User: How does a nanobody grip a surface where acidic and amide side chains lie beside greasy ones? The site is on DNA-deoxyinosine glycosylase from a Clostridiales bacterium.

The target sequence is: MGFAPVYDENSKILILGSFPSVKSREISFYYGNKQNRFWKTVCACFNVSVPETTVGKIEFLLNRRIALWDIVAKCKVKGSADSSIEVLETADLSMIFDTAKIEKVLLNGGLAYKLFEKAYGEYCLDKGIEYKKLSSTSPANPRFSKEEWEKELNDLR

The starting nanobody is: QVQLQESGGGLVQAGGSLRLSCAASGSGFSVVRFGWYRQAPGKLRELVAAIYGEDNTVYADSVKGRFTISRDNAKNTVYLQMNSLKAEDTAVYYCNAMVYQDYSLTNYWGQGTQVTVSS

Backbone model:
């Protein structure tokens, strides 16, 4: 089960991950593993300390015109292990696109990018919405580029 | 379960002022965003103003400089001070609260309060 989207009419940039990690599901909010570089990287773009509370993180996102969700709506974990995920359904992003004038979609990692492009690539082309894959903020990604994230969030500074 | 109750609407002459209030009742929740929306007959509902946290505010262009949104967190209440009112401000005004509770983020709406601006 994924998290509810964070967005409102003010949102300009949509960030999508693929599916919550085990640690995020355990603490019940996006990118909850302290080793994940998402919060530190995004907040640093605005010279803001990472909020300590979930409410503070939601307020930060909304105030900075950032919408946040995951592209996987439903998935199946094979057997009783959490070692592989079969994607059953992608998120219906119309609720966000119909509410906010999203100009750019940033995909946190390759799986999110692949799934988004398949489901929404033509939609974005038709609407003039940019979308880009960014290096995964996962602590397991040795090729993370903080500068890549900073470049793409610069429009909100 | 959060319930929202608006008050302060009514009839006012152009150039006048009104103050809307909306109290969020219930327990065990945090309001991450209050908003005021309005809907005139035959038009879509539009955002008038929003407040995030203590003092981060956003306004529709049509009300900038005339309307001020504020909140009192101790009372879980949001206000809309409407000055220099114009006929085009006539609408039903709705309170909105985006609430974080039980690991969920939910929008709640009031029933609306009528504001009518006469010339």
């Amino acid at each position: 089960m994924g998290f509810a989207p964070v967005y409102d009419e003010n949102s300009k940039i949509l960030i999508l991950g693929s599916f919550p990690s085990v640690k995020s599901r355990e603490i019940s909010f996006y990118y909850g593993n302290k080793q994940n570089r998402f919060w530190k990287t995004v907040c640093a773009c605005f010279n803001v300390s990472v909020p300590e509370t979930t409410v503070g993180k939601i307020e930060f996102l909304l105030n900075r015109r950032i919408a946040l969700w995951d592209i996987v709506a439903k998935c199946k974990v094979k057997g009783s292990a959490d070692s592989s995920i079969e994607v059953l359904e992608t998120a219906d992003l119309s609720m966000i696109f119909d509410t906010a004038k999203i100009e750019k979609v940033l995909l946190n990692g390759g799986l999110a990018y692949k799934l988004f492009e398949k489901a929404y690539g033509e939609y974005c082309l038709d609407k003039g919405i940019e979308y880009k894959k960014l290096s995964s903020t996962s602590p397991a990604n040795p090729r993370f580029s903080k500068e890549e994230w900073e470049k793409e969030l610069n429009d909100l500074r | 379960q959060v319930q929202l109750q608006e008050s302060g609407g009514g009839l006012v002459q152009a150039g006048g002022s009104l103050r809307l209030s909306c109290a969020a009742s219930g327990s065990g929740f945090s309001v991450v965003r209050f908003g005021w929306y309005r809907q005139a007959p035959g038009k879509l509902r539009e955002l008038v103003a929003a407040i995030y946290g203590e003092d981060n505010t956003v306004y529709a262009d049509s009300v900038k400089g005339r309307f001020t949104i504020s909140r009192d967190n101790a009372k879980n209440t949001v206000y809309l001070q409407m000055n220099s009112l114009k006929a085009e401000d006539t609408a039903v005004y709705y309170c909105n609260a985006m609430v974080y509770q039980d690991y969920s983020l939910t929008n709640y709406w009031g029933q609306g309060t009528q504001v009518t601006v006469s010339s």

Advisor: Polar groups need partners to replace the water they lose, while hydrocarbon needs cover. Here the loop around target Asp8 and Glu9 is polar, and a nearby helix offers Val55, Ile58 and Leu62. All structures and binding effects discussed are computed by a prediction model, not measured. Numbering is sequential along each chain, not by an antibody scheme. Changes are always in the binder, and each variant is compared with the baseline, the best design so far.

User: In CDR2, Asn56 rests against target Asn63. What does Asn56Tyr do?

Advisor: It comes out ahead in the prediction and becomes the baseline. Tyr56 lies against the same target residue, probably covering it better with its broad ring.

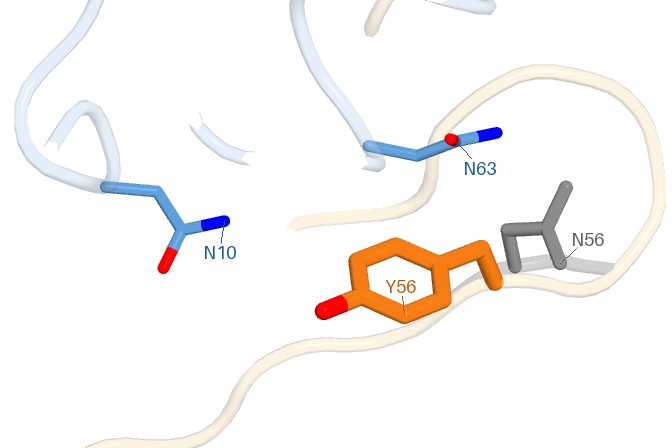
Asn56Tyr near target Asn10 and Asn63, with the old side chain gray, the new one orange and target residues blue. Dashes in these pictures mark polar contacts in a single prediction; the text follows the consensus of the predictions, so the two can differ.

User: Val31 in CDR1 only grazes target Glu59. What about Val31Ile?

Advisor: The score is about level, so the baseline stands. Isoleucine also just brushes Glu59, and its extra carbon apparently finds little to cover.

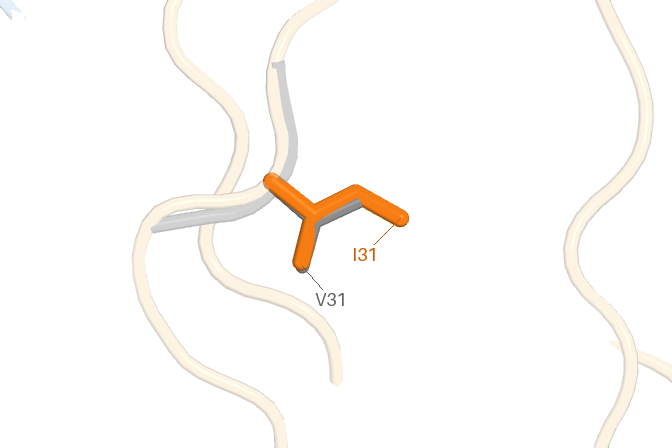
Val31Ile, with no target residue close enough to draw.

User: Tyr52 in CDR2 hydrogen-bonds to target Asp8 and lies against Asp8, Leu62 and Asn63. How does Tyr52Leu fare?

Advisor: It is a predicted loss, and tyrosine stays. Leu52 touches target Glu59, Leu62 and Asn63 but not Asp8, and binder Val32 loses contact with Glu59. Leucine can cover hydrocarbon, but it seems unable to replace tyrosine's link to the polar loop.

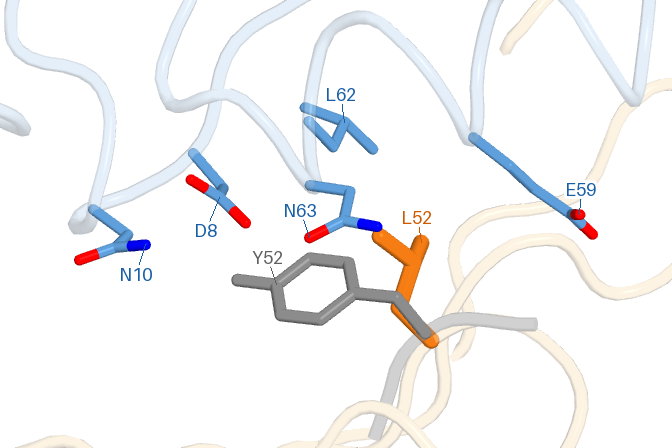
Tyr52Leu among target Asp8, Asn10, Glu59, Leu62 and Asn63.

User: Suppose Tyr52Met replaces that tyrosine, along with Leu105Met in CDR3, where leucine touches target Val6 and Ile58.

Advisor: The pair scores below the baseline and is dropped. The nanobody docks differently: Met52 meets target Leu125, while Met105 lies against target Tyr131, their backbones hydrogen-bonded. Losing the link to Asp8 may contribute, but this variant cannot separate the two changes.

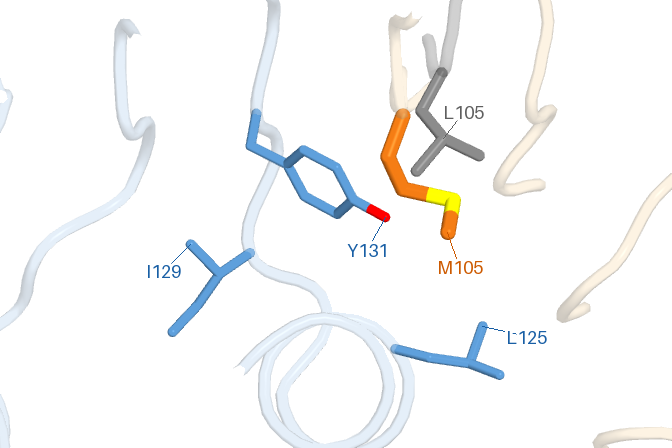
Leu105Met near target Leu125, Ile129 and Tyr131, with the old binder laid onto the new pose.

User: Binder Val58, in CDR2, hardly reaches target Asn10. What happens with Val58Ser?

Advisor: This variant is superior by the score and is carried forward. Ser58 hydrogen-bonds to Asn10, and binder Tyr52 gains a hydrogen bond to it too. A small hydroxyl probably suits that amide better than valine's methyl groups, which cannot pair with it.

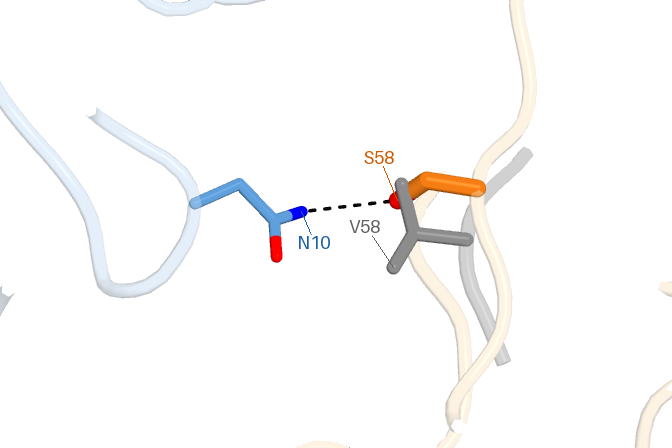
Val58Ser beside target Asn10.

User: With that serine in place, what about Tyr56Asn, undoing the tyrosine that sits against target Asn63?

Advisor: The reversal comes out behind in the prediction, so Tyr56 remains. Asparagine still touches Asn63, but framework Leu47 loses contact with target Glu9. The ring may help seat the nanobody beyond its own immediate contact.

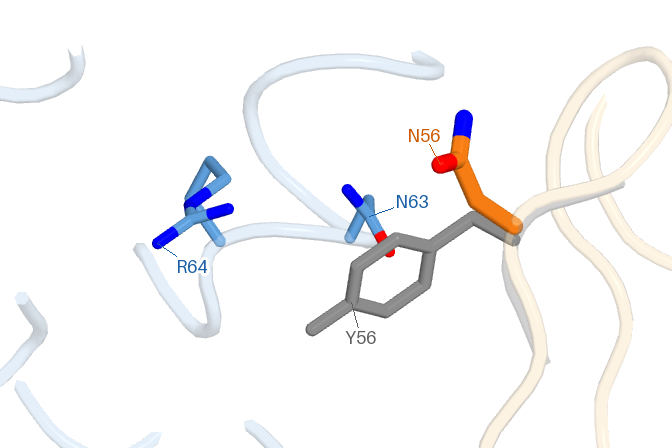
Tyr56Asn near target Asn63 and Arg64.

User: Tyr52 now hydrogen-bonds to target Asp8 and Asn10, and still touches Leu62 and Asn63. What does Tyr52His give?

Advisor: A large predicted loss, and it is discarded. The model cannot place this nanobody with confidence, so there are no new contacts to interpret. Histidine is aromatic and polar, but perhaps too short to reach the partners of tyrosine's hydroxyl.

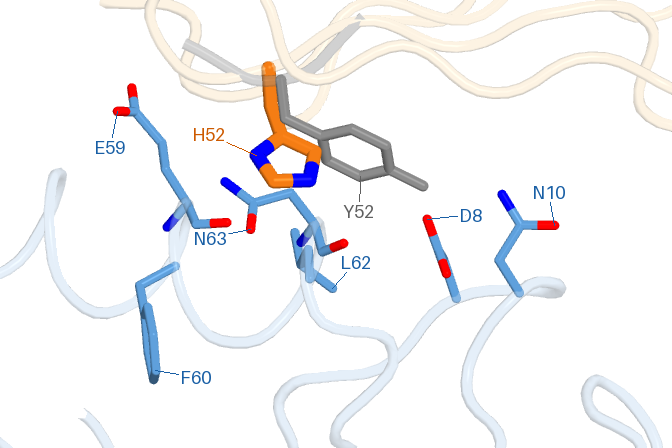
Tyr52His laid onto the earlier pose, near target Asp8, Asn10, Leu62 and Asn63.

User: Arg33 in CDR1 lies against target Asp8 and forms salt bridges with Asp8 and Glu9. And Arg33Ile?

Advisor: It scores far below the baseline, with no reliable docking, so arginine stays. Isoleucine would leave two neighboring carboxylates without their positive partner, a likely reason for so large an effect.

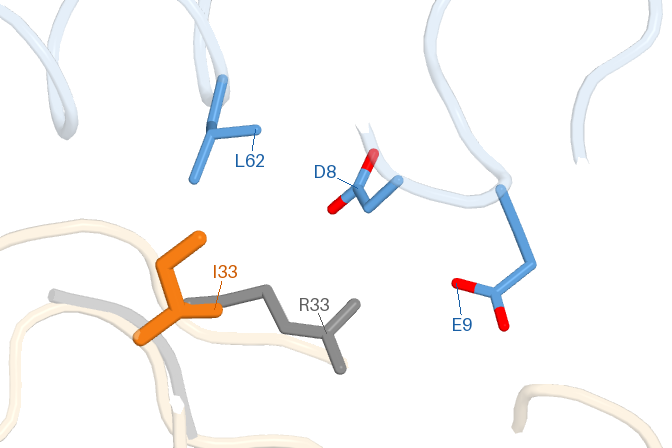
Arg33Ile laid onto the earlier pose, near target Asp8, Glu9 and Leu62.

User: Tyr100 in CDR3 covers target Thr54, Val55 and Ile58. How does Tyr100Phe compare?

Advisor: The prediction is essentially unchanged, and the baseline keeps tyrosine. Phenylalanine covers the same residues, suggesting that the ring does the work on this largely nonpolar patch and the hydroxyl adds little.

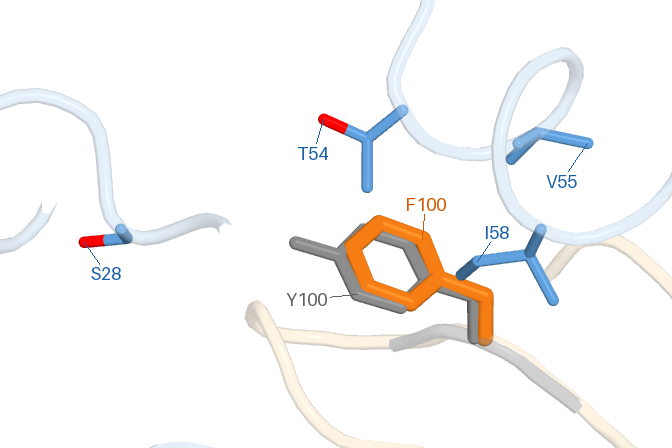
Tyr100Phe near target Ser28, Thr54, Val55 and Ile58.

User: Back at Tyr56, against target Asn63, what is the effect of Tyr56Gln?

Advisor: It is inferior by the score and is not kept. Gln56 touches Asn63 and even hydrogen-bonds to it. An exposed hydrogen bond competes with water, so it may be worth less than the ring's broad contact.

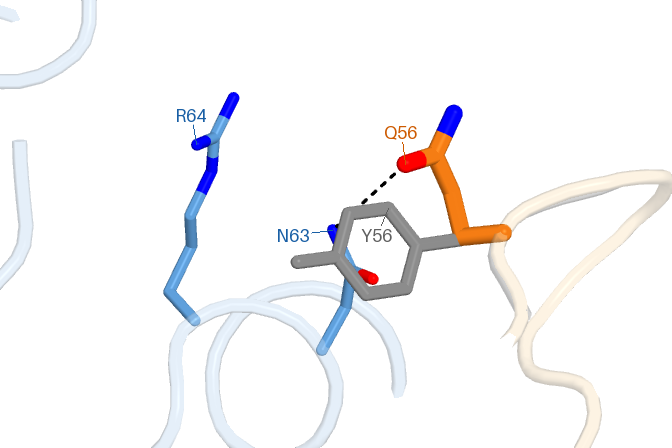
Tyr56Gln near target Asn63 and Arg64.

User: What if Tyr100Trp puts a larger ring over target Thr54, Val55 and Ile58?

Advisor: The two designs score about alike, and Tyr100 stays. Tryptophan keeps those contacts and also reaches target Phe29. There seems to be room for varied aromatic rings here, without a reward for extra size.

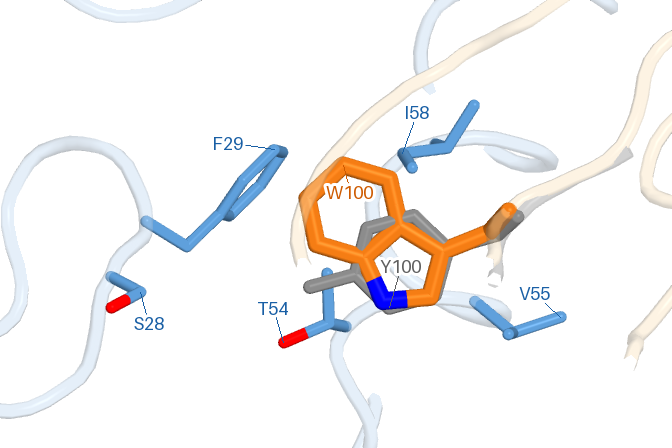
Tyr100Trp near target Ser28, Phe29, Thr54, Val55 and Ile58.

User: And Tyr52Met alone, replacing the ring that links target Asp8 and Asn10 with Leu62 and Asn63?

Advisor: It comes out far behind in the prediction and is set aside. No dependable binding arrangement emerges. Methionine is long but lacks both ring and hydroxyl. Together with leucine and histidine, it suggests that this position needs tyrosine's combination of shape, reach and hydrogen bonding.

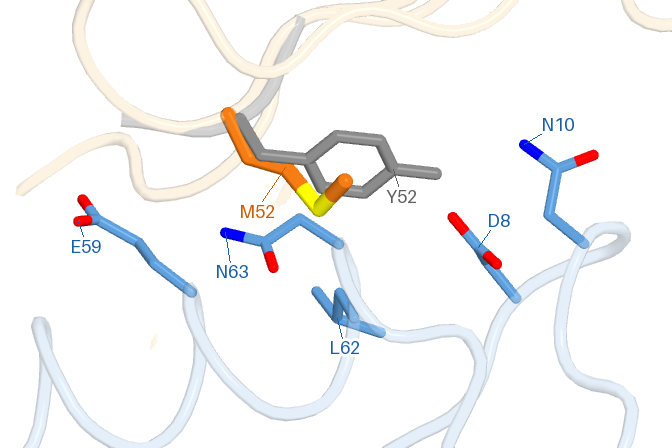
Tyr52Met laid onto the earlier pose, near target Asp8, Asn10, Leu62 and Asn63.

User: Gly53 in CDR2 makes only glancing contact with target Glu59. What does Gly53Asp do?

Advisor: The predicted loss is large, so glycine is retained. Asp53 merely skims target Asn63. Its negative charge may be repelled by Glu59, or the loop may need a backbone shape that favors glycine; the contacts do not settle which.

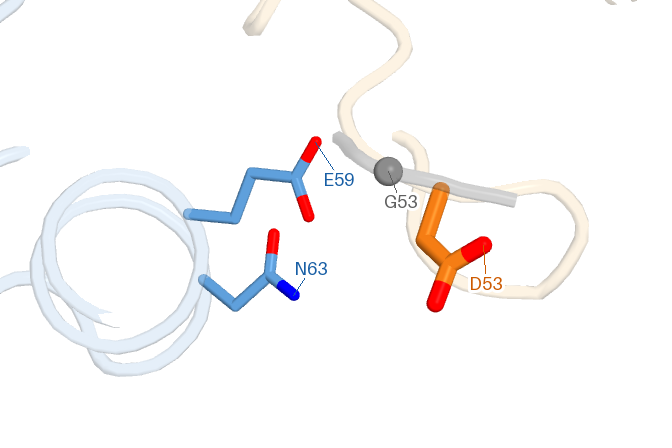
Gly53Asp near target Glu59 and Asn63.

User: Binder Ser58 hydrogen-bonds to target Asn10, and Met98 in CDR3 touches target Leu62. What about Ser58Gln with Met98Phe?

Advisor: Together they are far inferior by the score, and neither is kept. The model finds no convincing placement. Glutamine could be too long beside Asn10, or a rigid ring could crowd Leu62, but neither change can be singled out.

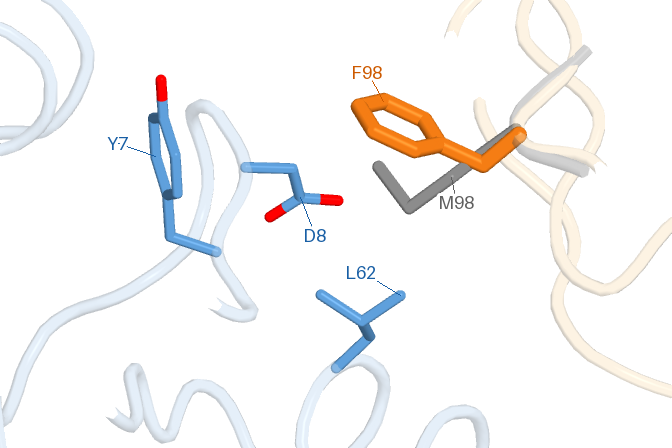
Met98Phe laid onto the earlier pose, near target Tyr7, Asp8 and Leu62.

User: Suppose Val31Ile, at the position grazing target Glu59, is paired with Asp55Phe in CDR2, where aspartate has no lasting target contact.

Advisor: That is a predicted gain, and both changes enter the baseline. Ile31 still just brushes Glu59, and Phe55 makes no consistent contact, so their contacts do not explain it. Val31Ile alone was neutral on an earlier baseline, which hints at Asp55Phe, perhaps through removing negative charge near an acidic surface. Without a variant carrying Asp55Phe alone, that remains a guess.

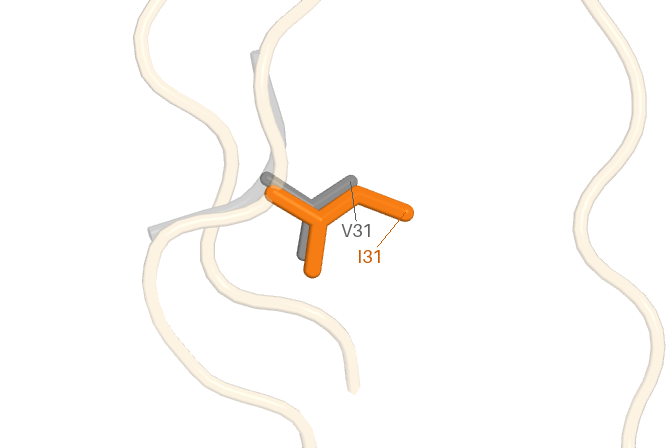
Val31Ile in this paired variant, with no target residue close enough to draw.

User: In CDR3, Met98 rests on target Leu62, while Thr106 has no regular target contact. How do Met98Ile and Thr106Val fare together?

Advisor: They make no clear difference to the score and are not adopted. Ile98 leaves Leu62 and only grazes target Asp8, Val106 stays out of contact, and binder Tyr56 gains a hydrogen bond to target Arg64. Either methionine's contact is modest or the shifts offset each other.

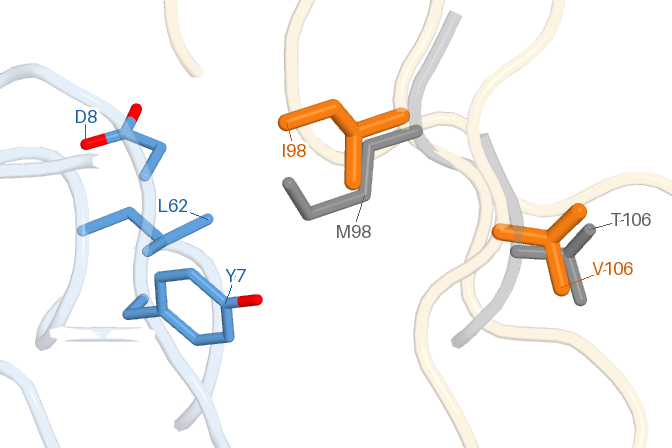
Met98Ile and Thr106Val, with target Tyr7, Asp8 and Leu62.

User: Neither Gln101 nor Asp102 in CDR3 touches the target consistently. What about Gln101Glu with Asp102Ser?

Advisor: The prediction is a near tie, so the baseline holds. The new residues also stay clear of the target, though binder Met98 loses contact with target Leu62. Moving a negative charge one position along this stretch appears to matter little.

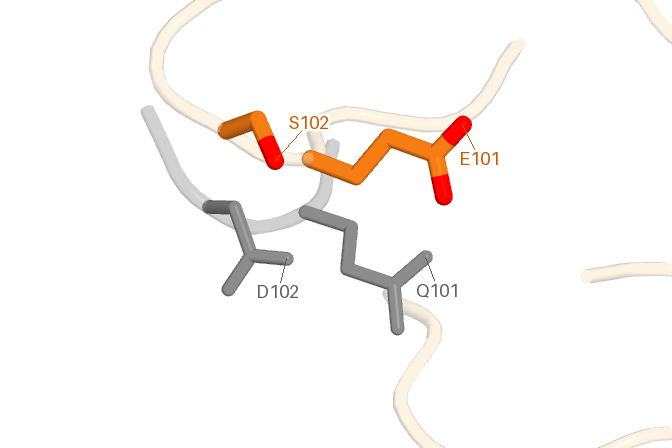
Gln101Glu and Asp102Ser, with no target residue close enough to draw.

User: In the current baseline, Tyr56 lies against target Asn63 and hydrogen-bonds to its backbone. What does Tyr56Asp do?

Advisor: It scores below the baseline and is dropped. Asp56 still touches Asn63 but lacks the backbone hydrogen bond. Since uncharged asparagine and glutamine also trail tyrosine, the missing ring is a likelier common cause than charge.

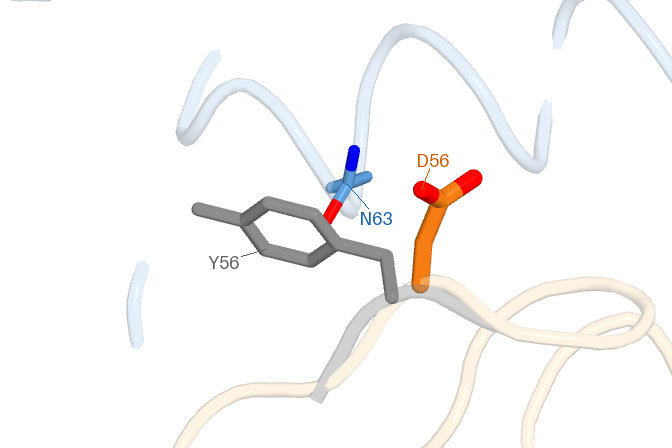
Tyr56Asp beside target Asn63.

User: Which design is best overall?

Advisor: The one carrying Val31Ile, Asp55Phe, Asn56Tyr and Val58Ser. It scores far above the starting nanobody and has a confidently predicted interface, though whether it really binds is unknown.

Its sequence is: QVQLQESGGGLVQAGGSLRLSCAASGSGFSIVRFGWYRQAPGKLRELVAAIYGEFYTSYADSVKGRFTISRDNAKNTVYLQMNSLKAEDTAVYYCNAMVYQDYSLTNYWGQGTQVTVSS

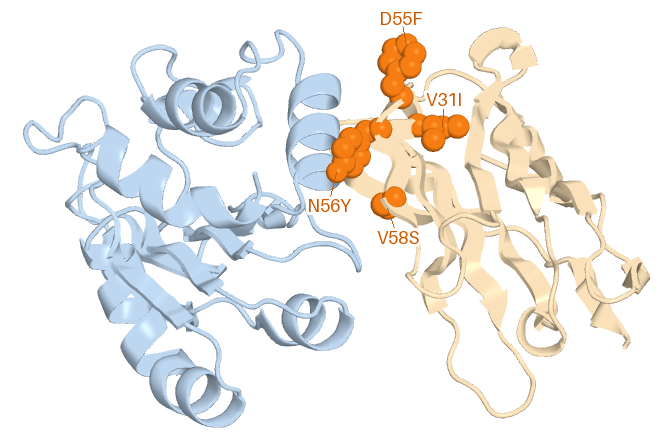
The final complex, with the target pale blue, the binder pale orange and side chains that differ from the start as orange spheres.

User: So what does this target want from a binder?

Advisor: The predictions favor precise polar partners for the target's loop: arginine at binder position 33 for Asp8 and Glu9, tyrosine at 52 for Asp8 and Asn10, and a small hydroxyl at 58 for Asn10. Framework Tyr37 and Leu47 also meet target Glu9.

Along the helix, they favor broad rings: tyrosine at binder position 56 against target Asn63, and an aromatic residue at 100 over target Thr54, Val55 and Ile58, where tyrosine, phenylalanine and tryptophan score alike. Binder Val32, Met98 and Leu105 add nonpolar cover, although their separate contributions are not established.

The changes to avoid, by these predictions, are removing the binder's charge at 33, replacing Tyr52, trading Tyr56 for a smaller polar residue, putting aspartate in place of Gly53, and combining glutamine at 58 with phenylalanine at 98. An added contact or hydrogen bond does not by itself ensure a predicted gain.